# Mutating a minibinder against a Flavobacterium MerR family regulator

Our target is a MerR family transcriptional regulator from Flavobacterium.

Target sequence: MSMKRMLSIEEYCKLHGTESKFLLELEQNGLIEIVVENSAHYISVEKLQDLERYRIWHYELNVNIEGIDIIENLLEKQRFFQEEIGRLRNRLGVYESDGDL

Starting binder sequence: MSDSESDAERRRRRRRIAQNLIRALLRQNDVYEEYLEALEAGEEVSDELDEELEEVNQDFNDAVEEALAEIAADD

The two are predicted to dock like this:
């Protein structure tokens, strides 16, 4: 059985020099999930890639929380369209590498 | 300490990079939606729509590369 490790918010912030209030603001805006166990706050290791993108956007590109939310929503929409286009092309029997979508 | 012109210009440039990324995503999503609608209707995708798709994909990739270059310059 694979046990997914959880990192406490405190451990993550220490490892990356990140303010815990930033993670709490992300969670308040629905951008990450924080799990509460035994009165401590954790984030799953699986979700760390999302958090890494948001940290880079915020601290290195000066994108505020609202901008992160906008970009993430647009990327979700992009993924949806790409998946649907791919699904329909497969259903229509278009076997091709004529151009990559 | 008066280094405000350097900080202000950097903030403005980074805002422009983020706005360009958002603009590229919006255009790309609009074209993807048009492409999807053509497929759903059983219509042939026009050469113009295919060209537009290539353009918005390139514009998105360019916007991402600009953001990455800005990150690499900031140490």
């Amino acid at each position: 059985m694979s046990m997914k490790r959880m990192l406490s918010i405190e451990e993550y912030c220490k490892l990356h020099g990140t303010e815990s209030k930033f993670l709490l603001e992300l969670e308040q805006n629905g951008l990450i999930e924080i799990v509460v166990e035994n009165s401590a706050h954790y984030i799953s290791v699986e979700k760390l890639q999302d958090l890494e993108r948001y940290r880079i956007w915020h601290y290195e590109l000066n994108v505020n929380i609202e901008g992160i939310d906008i970009i993430e929503n647009l990327l979700e929409k992009q993924r949806f369209f790409q998946e649907e286009i791919g699904r329909l092309r497969n259903r229509l029997g278009v076997y091709e590498s004529d151009g990559d979508l | 300490m008066s280094d405000s012109e350097s900080d202000a210009e950097r903030r403005r440039r980074r805002r422009r990079i983020a706005q360009n990324l958002i603009r590229a995503l919006l255009r790309q999503n609009d074209v993807y939606e048009e492409y999807l609608e053509a497929l759903e209707a059983g219509e042939e995708v026009s050469d113009e729509l295919d060209e537009e798709l290539e353009e918005v994909n390139q514009d998105f990739n360019d916007a991402v590369e600009e953001a990455l270059a800005e990150i690499a310059a900031d140490d």

Every structure and binding effect here is predicted by computation, and none is an experimental finding.

1. We begin with Tyr32 to Leu and Asn57 to Glu. In the binder's first helix, Tyr32 lies against the target's Phe81, Gln82 and Ile85 and hydrogen-bonds to Gln82; Asn57, in the second helix, has no lasting contact. Assuming the binder acquires both mutations, the complex is predicted to be more stable, so this mutant becomes our reference, the best design so far. Leu32 keeps those neighbors and adds Gln78, although the Gln82 hydrogen bond goes, as does one from binder Tyr35 to target Arg89. Leucine may fit this largely oily patch better, but we cannot separate its effect from that of Glu57, which also stays off the target.

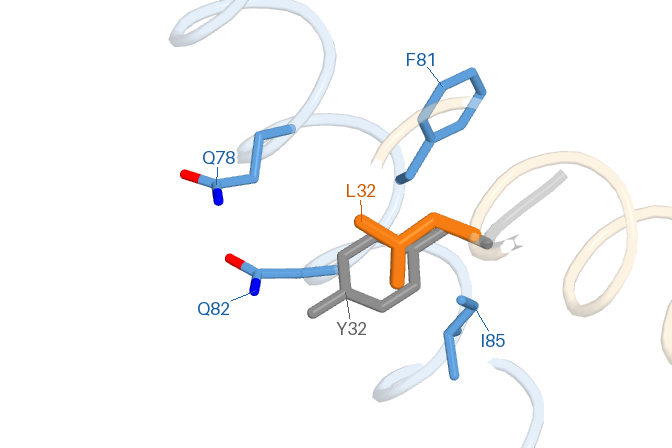
Tyr32 to Leu beside target Gln78, Phe81, Gln82 and Ile85, with the old side chain gray, the new one orange and target residues blue. Only one of the repeated predictions is pictured each time, with dashes for its possible hydrogen bonds; a bond that most other predictions lack is treated as absent in the text.

2. Now take Ile22 to Gly. This first-helix isoleucine rests against the target's Ile71. The mutation likely makes the binder much looser than the reference, and we drop it. No reliable binding arrangement emerges. Presumably glycine both removes a hydrophobic contact and weakens the helix.

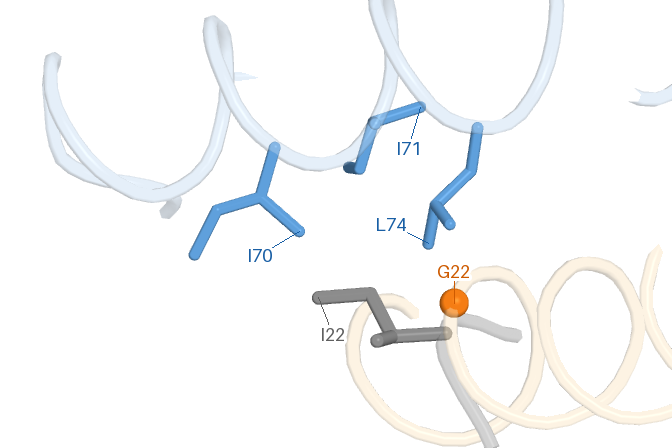
Ile22 to Gly, overlaid on the earlier pose, with target Ile70, Ile71 and Leu74.

3. Farther along that helix is Leu39 to Met, where leucine touches the target's Ile85 and Leu88. This mutant's predicted affinity stays about level with the reference, which we keep. Methionine holds both contacts and reaches Arg89, and binder Tyr35 regains its hydrogen bond to that arginine. Either hydrophobic side chain seems to serve.

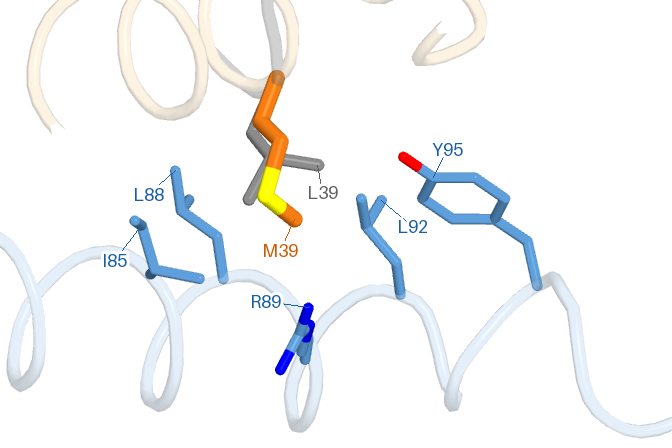
Leu39 to Met with target Ile85, Leu88, Arg89, Leu92 and Tyr95.

4. Next come Leu26 to Asp and Ile71 to Leu. Binder Leu26 meets target Leu74, while binder Ile71, in the second helix, meets target Ile56 and Leu61. The predicted affinity goes down, and the reference stands. Asp26 only grazes Leu74, whereas Leu71 retains its partners and adds Glu60. A charge beside an oily residue is the likelier culprit, though neither mutation is tested alone.

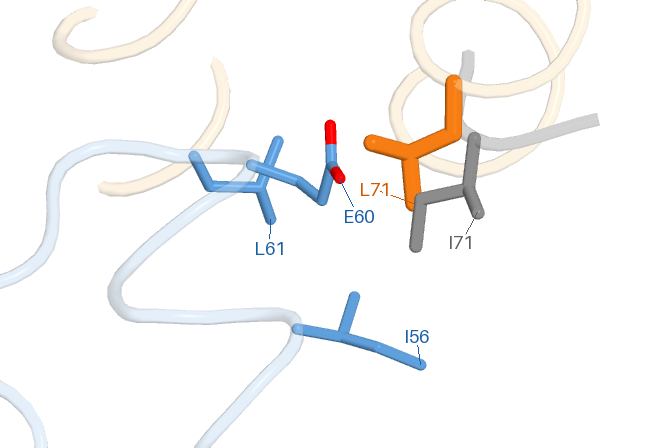
Ile71 to Leu with target Ile56, Glu60 and Leu61.

5. Consider Arg14 to Met with Gln28 to Met, both in the first helix. Arg14 lies along target Glu60 and Leu61 and hydrogen-bonds to the Glu60 backbone; Gln28 hydrogen-bonds to target Gln78. Introduced into the reference, the pair produces a predicted loss in binding, so we leave it behind. Met14 touches only Leu61, and Met28 leans on Gln78. Methionine's side chain cannot donate either hydrogen bond, which plausibly explains the loss.

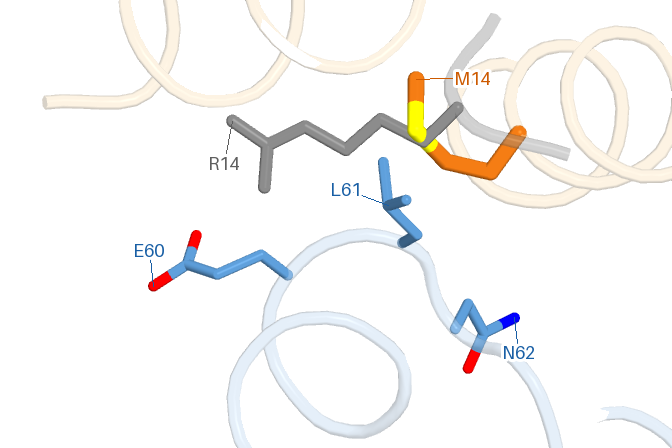
Arg14 to Met with target Glu60, Leu61 and Asn62.

6. Here we have Ile22 to Leu and Leu25 to Phe. Ile22 contacts the target's Ile71, and Leu25, a helical turn away, contacts its Leu74, Leu75 and Gln78. With both mutations, we expect a far less stable complex and keep the reference. The binder cannot be placed with any certainty. Both replacements are hydrophobic, so shape may matter here as well as oiliness.

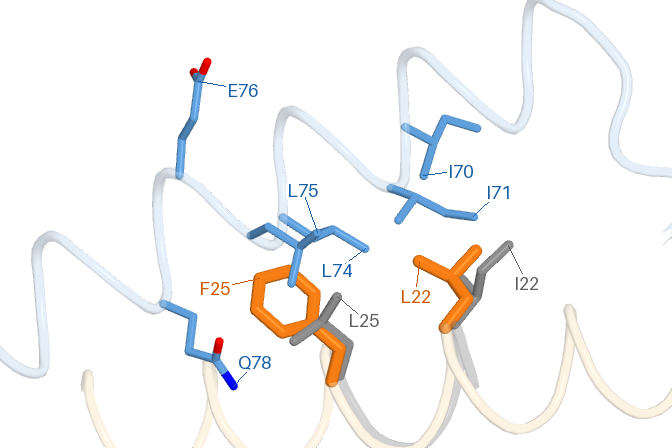
Ile22 to Leu and Leu25 to Phe, overlaid on the earlier pose, with target Ile70, Ile71, Leu74, Leu75, Glu76 and Gln78.

7. We turn to Arg14 to Gln, changing the residue that lies along target Glu60 and Leu61 and bonds to the Glu60 backbone. This mutation likely makes the binder tighter, and the mutant becomes the reference. Glutamine preserves the hydrogen bond and the Leu61 contact, without otherwise pressing against Glu60. A positive charge is apparently unnecessary for this bond, though the contacts do not explain the gain.

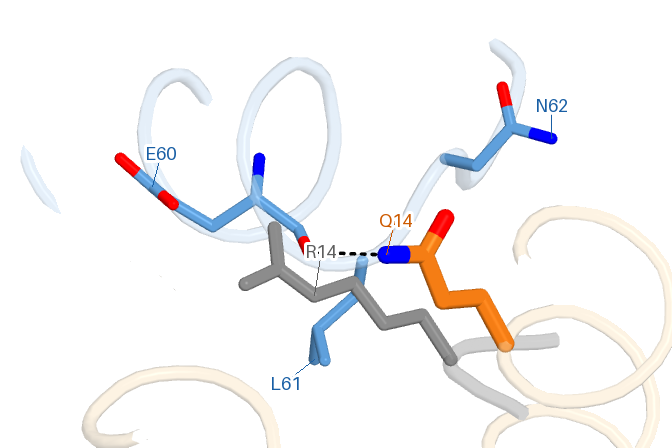
Arg14 to Gln with target Glu60, Leu61 and Asn62.

8. Let us pair Ala18 to Met with Phe60 to Ile. First-helix Ala18 just brushes target Val63, and second-helix Phe60 sits against target Leu75 and Gln78. The mutant's affinity probably sinks below the reference, so we set it aside. Met18 reaches Leu61 and Val63, but Ile60 has no persistent contact. The shorter side chain at 60 may lose more than methionine adds, or methionine may itself crowd the site.

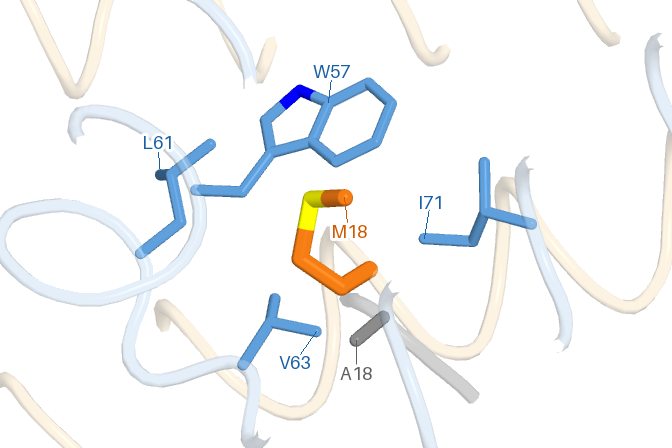
Ala18 to Met with target Trp57, Leu61, Val63 and Ile71.

9. Now look at Ile22 to Val and Leu36 to Gln. In this reference Ile22 touches the target's Ile70 and Ile71, while first-helix Leu36 touches its Phe81, Glu84 and Ile85. Predicted binding falls, and we keep neither mutation. Val22 loses Ile70. Gln36 keeps its neighbors and adds Leu88, but binder Asn29 slips off target Phe81. Both mutations reduce hydrophobic surface, and either could be responsible.

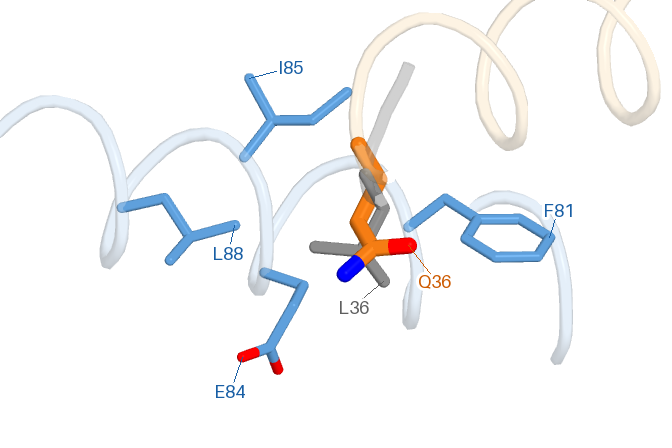
Leu36 to Gln with target Phe81, Glu84, Ile85 and Leu88.

10. Ala18 to Gly removes a methyl group that only skims the target's Val63. In the reference, this produces a computed loss in binding, so alanine stays. Glycine still skims Val63, and binder Ala67 now touches target Leu61. The contacts offer no explanation; glycine's poor helix-forming tendency might.

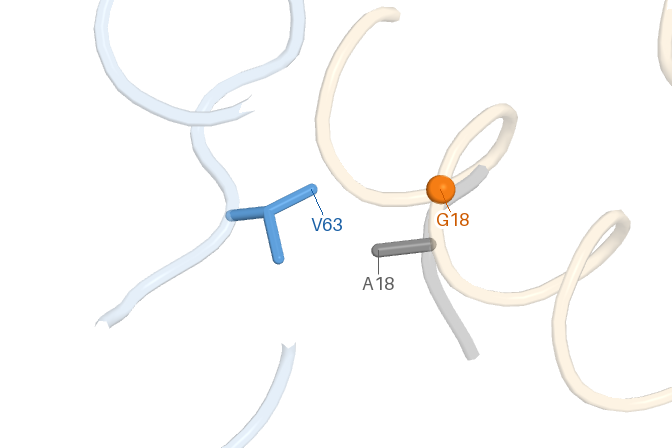
Ala18 to Gly with target Val63.

11. Next are Ile22 to Phe and Ile71 to Tyr. Binder Ile22 meets target Ile70 and Ile71; binder Ile71 meets target Ile56, Glu60 and Leu61. Assuming both mutations, the modelled complex is much less stable, and the reference remains. Phe22 loses Ile70 and Tyr71 loses Leu61, although binder Leu25 picks up target Gln78. Larger side chains reaching fewer partners suggests that one or both rings fit poorly.

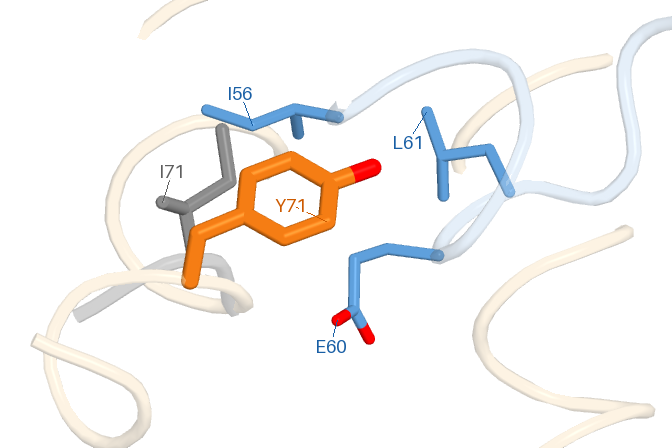
Ile71 to Tyr, with the old binder overlaid on the new pose, beside target Ile56, Glu60 and Leu61.

12. Take Arg11 to Glu with Phe60 to Tyr. Early in the first helix, Arg11 makes glancing contact with target Asn62, while Phe60 lies against target Leu75 and Gln78. Together the mutations likely give a tighter binder, which becomes our reference. Glu11 remains marginal, and Tyr60 keeps Gln78 but loses Leu75. Tyrosine may suit that polar neighbor, or glutamate may ease repulsion in the binder's arginine-rich stretch. The contacts do not settle it.

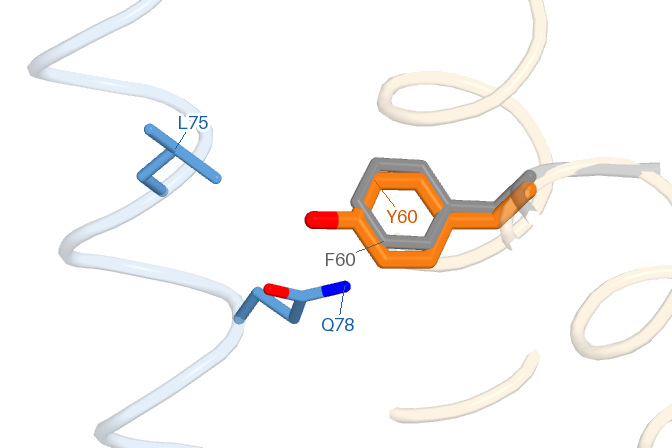
Phe60 to Tyr with target Leu75 and Gln78.

13. We move to Tyr60 to Ser and Asp74 to His. Tyr60 rests on target Gln78, and Asp74, ending the second helix, sits near the similarly negative target Glu60. This mutant's affinity probably drops below the reference, and we discard it. Ser60 makes no steady contact, and His74 hardly reaches Glu60. Losing the ring may outweigh any relief from repulsion.

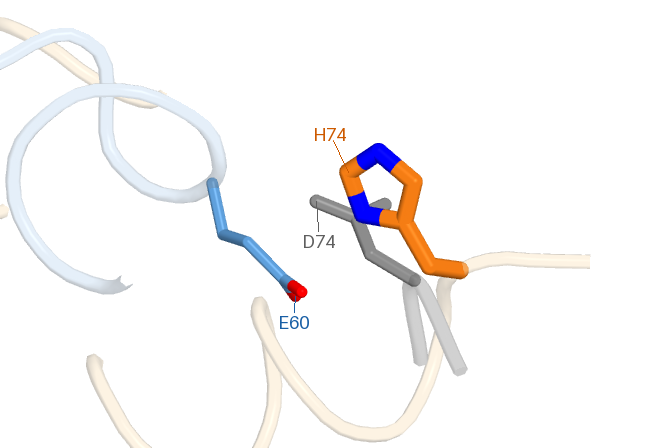
Asp74 to His with target Glu60.

14. Then come Gln14 to Arg and Asp74 to Asn. Gln14 bonds to the backbone of target Glu60 and touches Leu61 and Asn62; Asp74 brings its negative charge near Glu60. Predicted affinity is about flat, so the reference is unchanged. Arg14 keeps those interactions, lies along Glu60 and hydrogen-bonds to Asn62, while Asn74 also bonds to the Glu60 backbone. Since glutamine earlier outperformed arginine, a cost at 14 might cancel a benefit at 74.

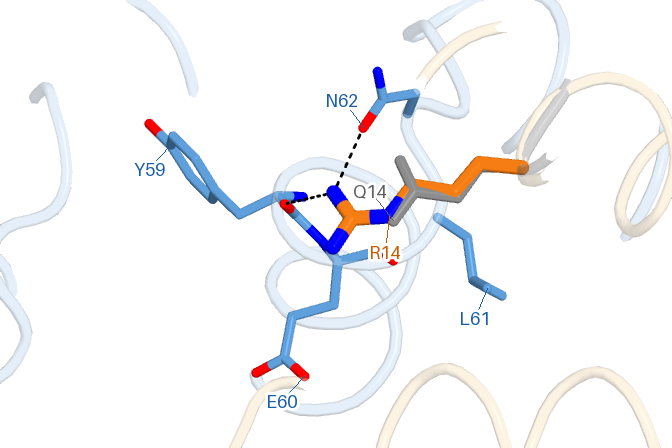
Gln14 to Arg with target Tyr59, Glu60, Leu61 and Asn62.

15. Consider Leu25 to Tyr and Asn29 to Thr. Leu25 contacts target Leu74 and Leu75. One turn along, Asn29 hydrogen-bonds to the target's Leu74 backbone and to Gln78, and touches Lys77 and Phe81. Introduced into the reference, these mutations produce a large predicted loss in binding, and we reject them. No dependable pose appears. Tyrosine may be too bulky, and threonine too short for asparagine's hydrogen bonds.

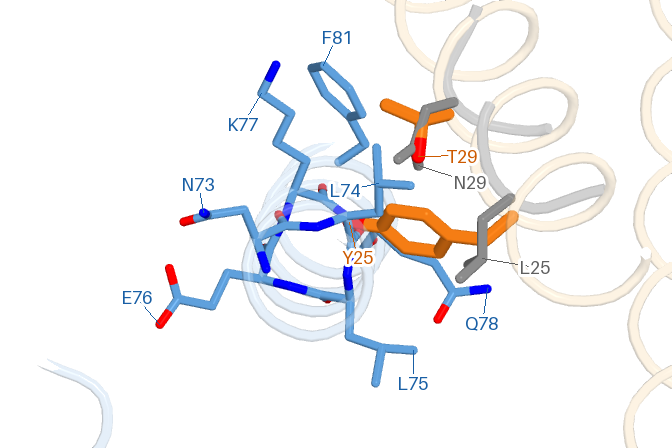
Leu25 to Tyr and Asn29 to Thr, overlaid on the earlier pose, with target Asn73, Leu74, Leu75, Glu76, Lys77, Gln78 and Phe81.

16. Now take Gln14 to Phe and Leu25 to Gln. Gln14 bonds to the target's Glu60 backbone beside Leu61 and Asn62, and Leu25 covers its Leu74 and Leu75. With both mutations, the complex is expected to be far less stable, so the reference holds. The binder's position is again uncertain. Phenylalanine cannot supply the hydrogen bond, and glutamine brings polarity to an oily patch; either could be costly.

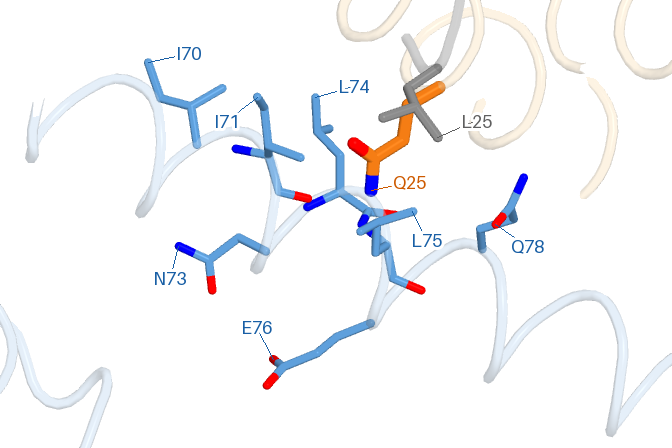
Leu25 to Gln, overlaid on the earlier pose, with target Ile70, Ile71, Asn73, Leu74, Leu75, Glu76 and Gln78.

The best design is mutant 12, carrying Arg11 to Glu, Arg14 to Gln, Tyr32 to Leu, Asn57 to Glu and Phe60 to Tyr. Its interface is confidently modelled, and it is predicted to bind far better than the starting binder.

Final binder sequence: MSDSESDAERERRQRRIAQNLIRALLRQNDVLEEYLEALEAGEEVSDELDEELEEVEQDYNDAVEEALAEIAADD

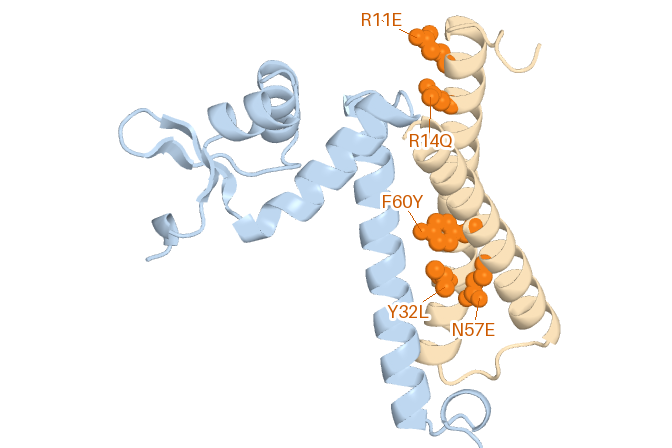
The final complex, with the target pale blue, the binder pale orange and side chains that differ from the start as orange spheres.

So what does this target want? The predictions favor an aliphatic stripe along the binder's first helix. Ile22, Leu25 and Leu26 cover the target's Ile70, Ile71, Leu74 and Leu75, while Leu32, Leu36 and leucine or methionine at 39 cover its Phe81, Ile85 and Leu88. They also favor hydrogen-bonding amides: binder Gln14 at the target's Glu60 backbone, and binder Gln28 and Asn29 around its Gln78. On the second helix, they favor an aromatic ring at 60 facing target Gln78, and Ile71 against target Ile56 and Leu61.

They argue against glycine at binder positions 18 and 22, polar replacements at 25, 26 and 36, and rings at 22, 25 and 71. Only the glycine warnings rest on single mutations, but every mutant altering 22 or 25 fares worse in prediction. And extra contacts alone do not guarantee a predicted gain.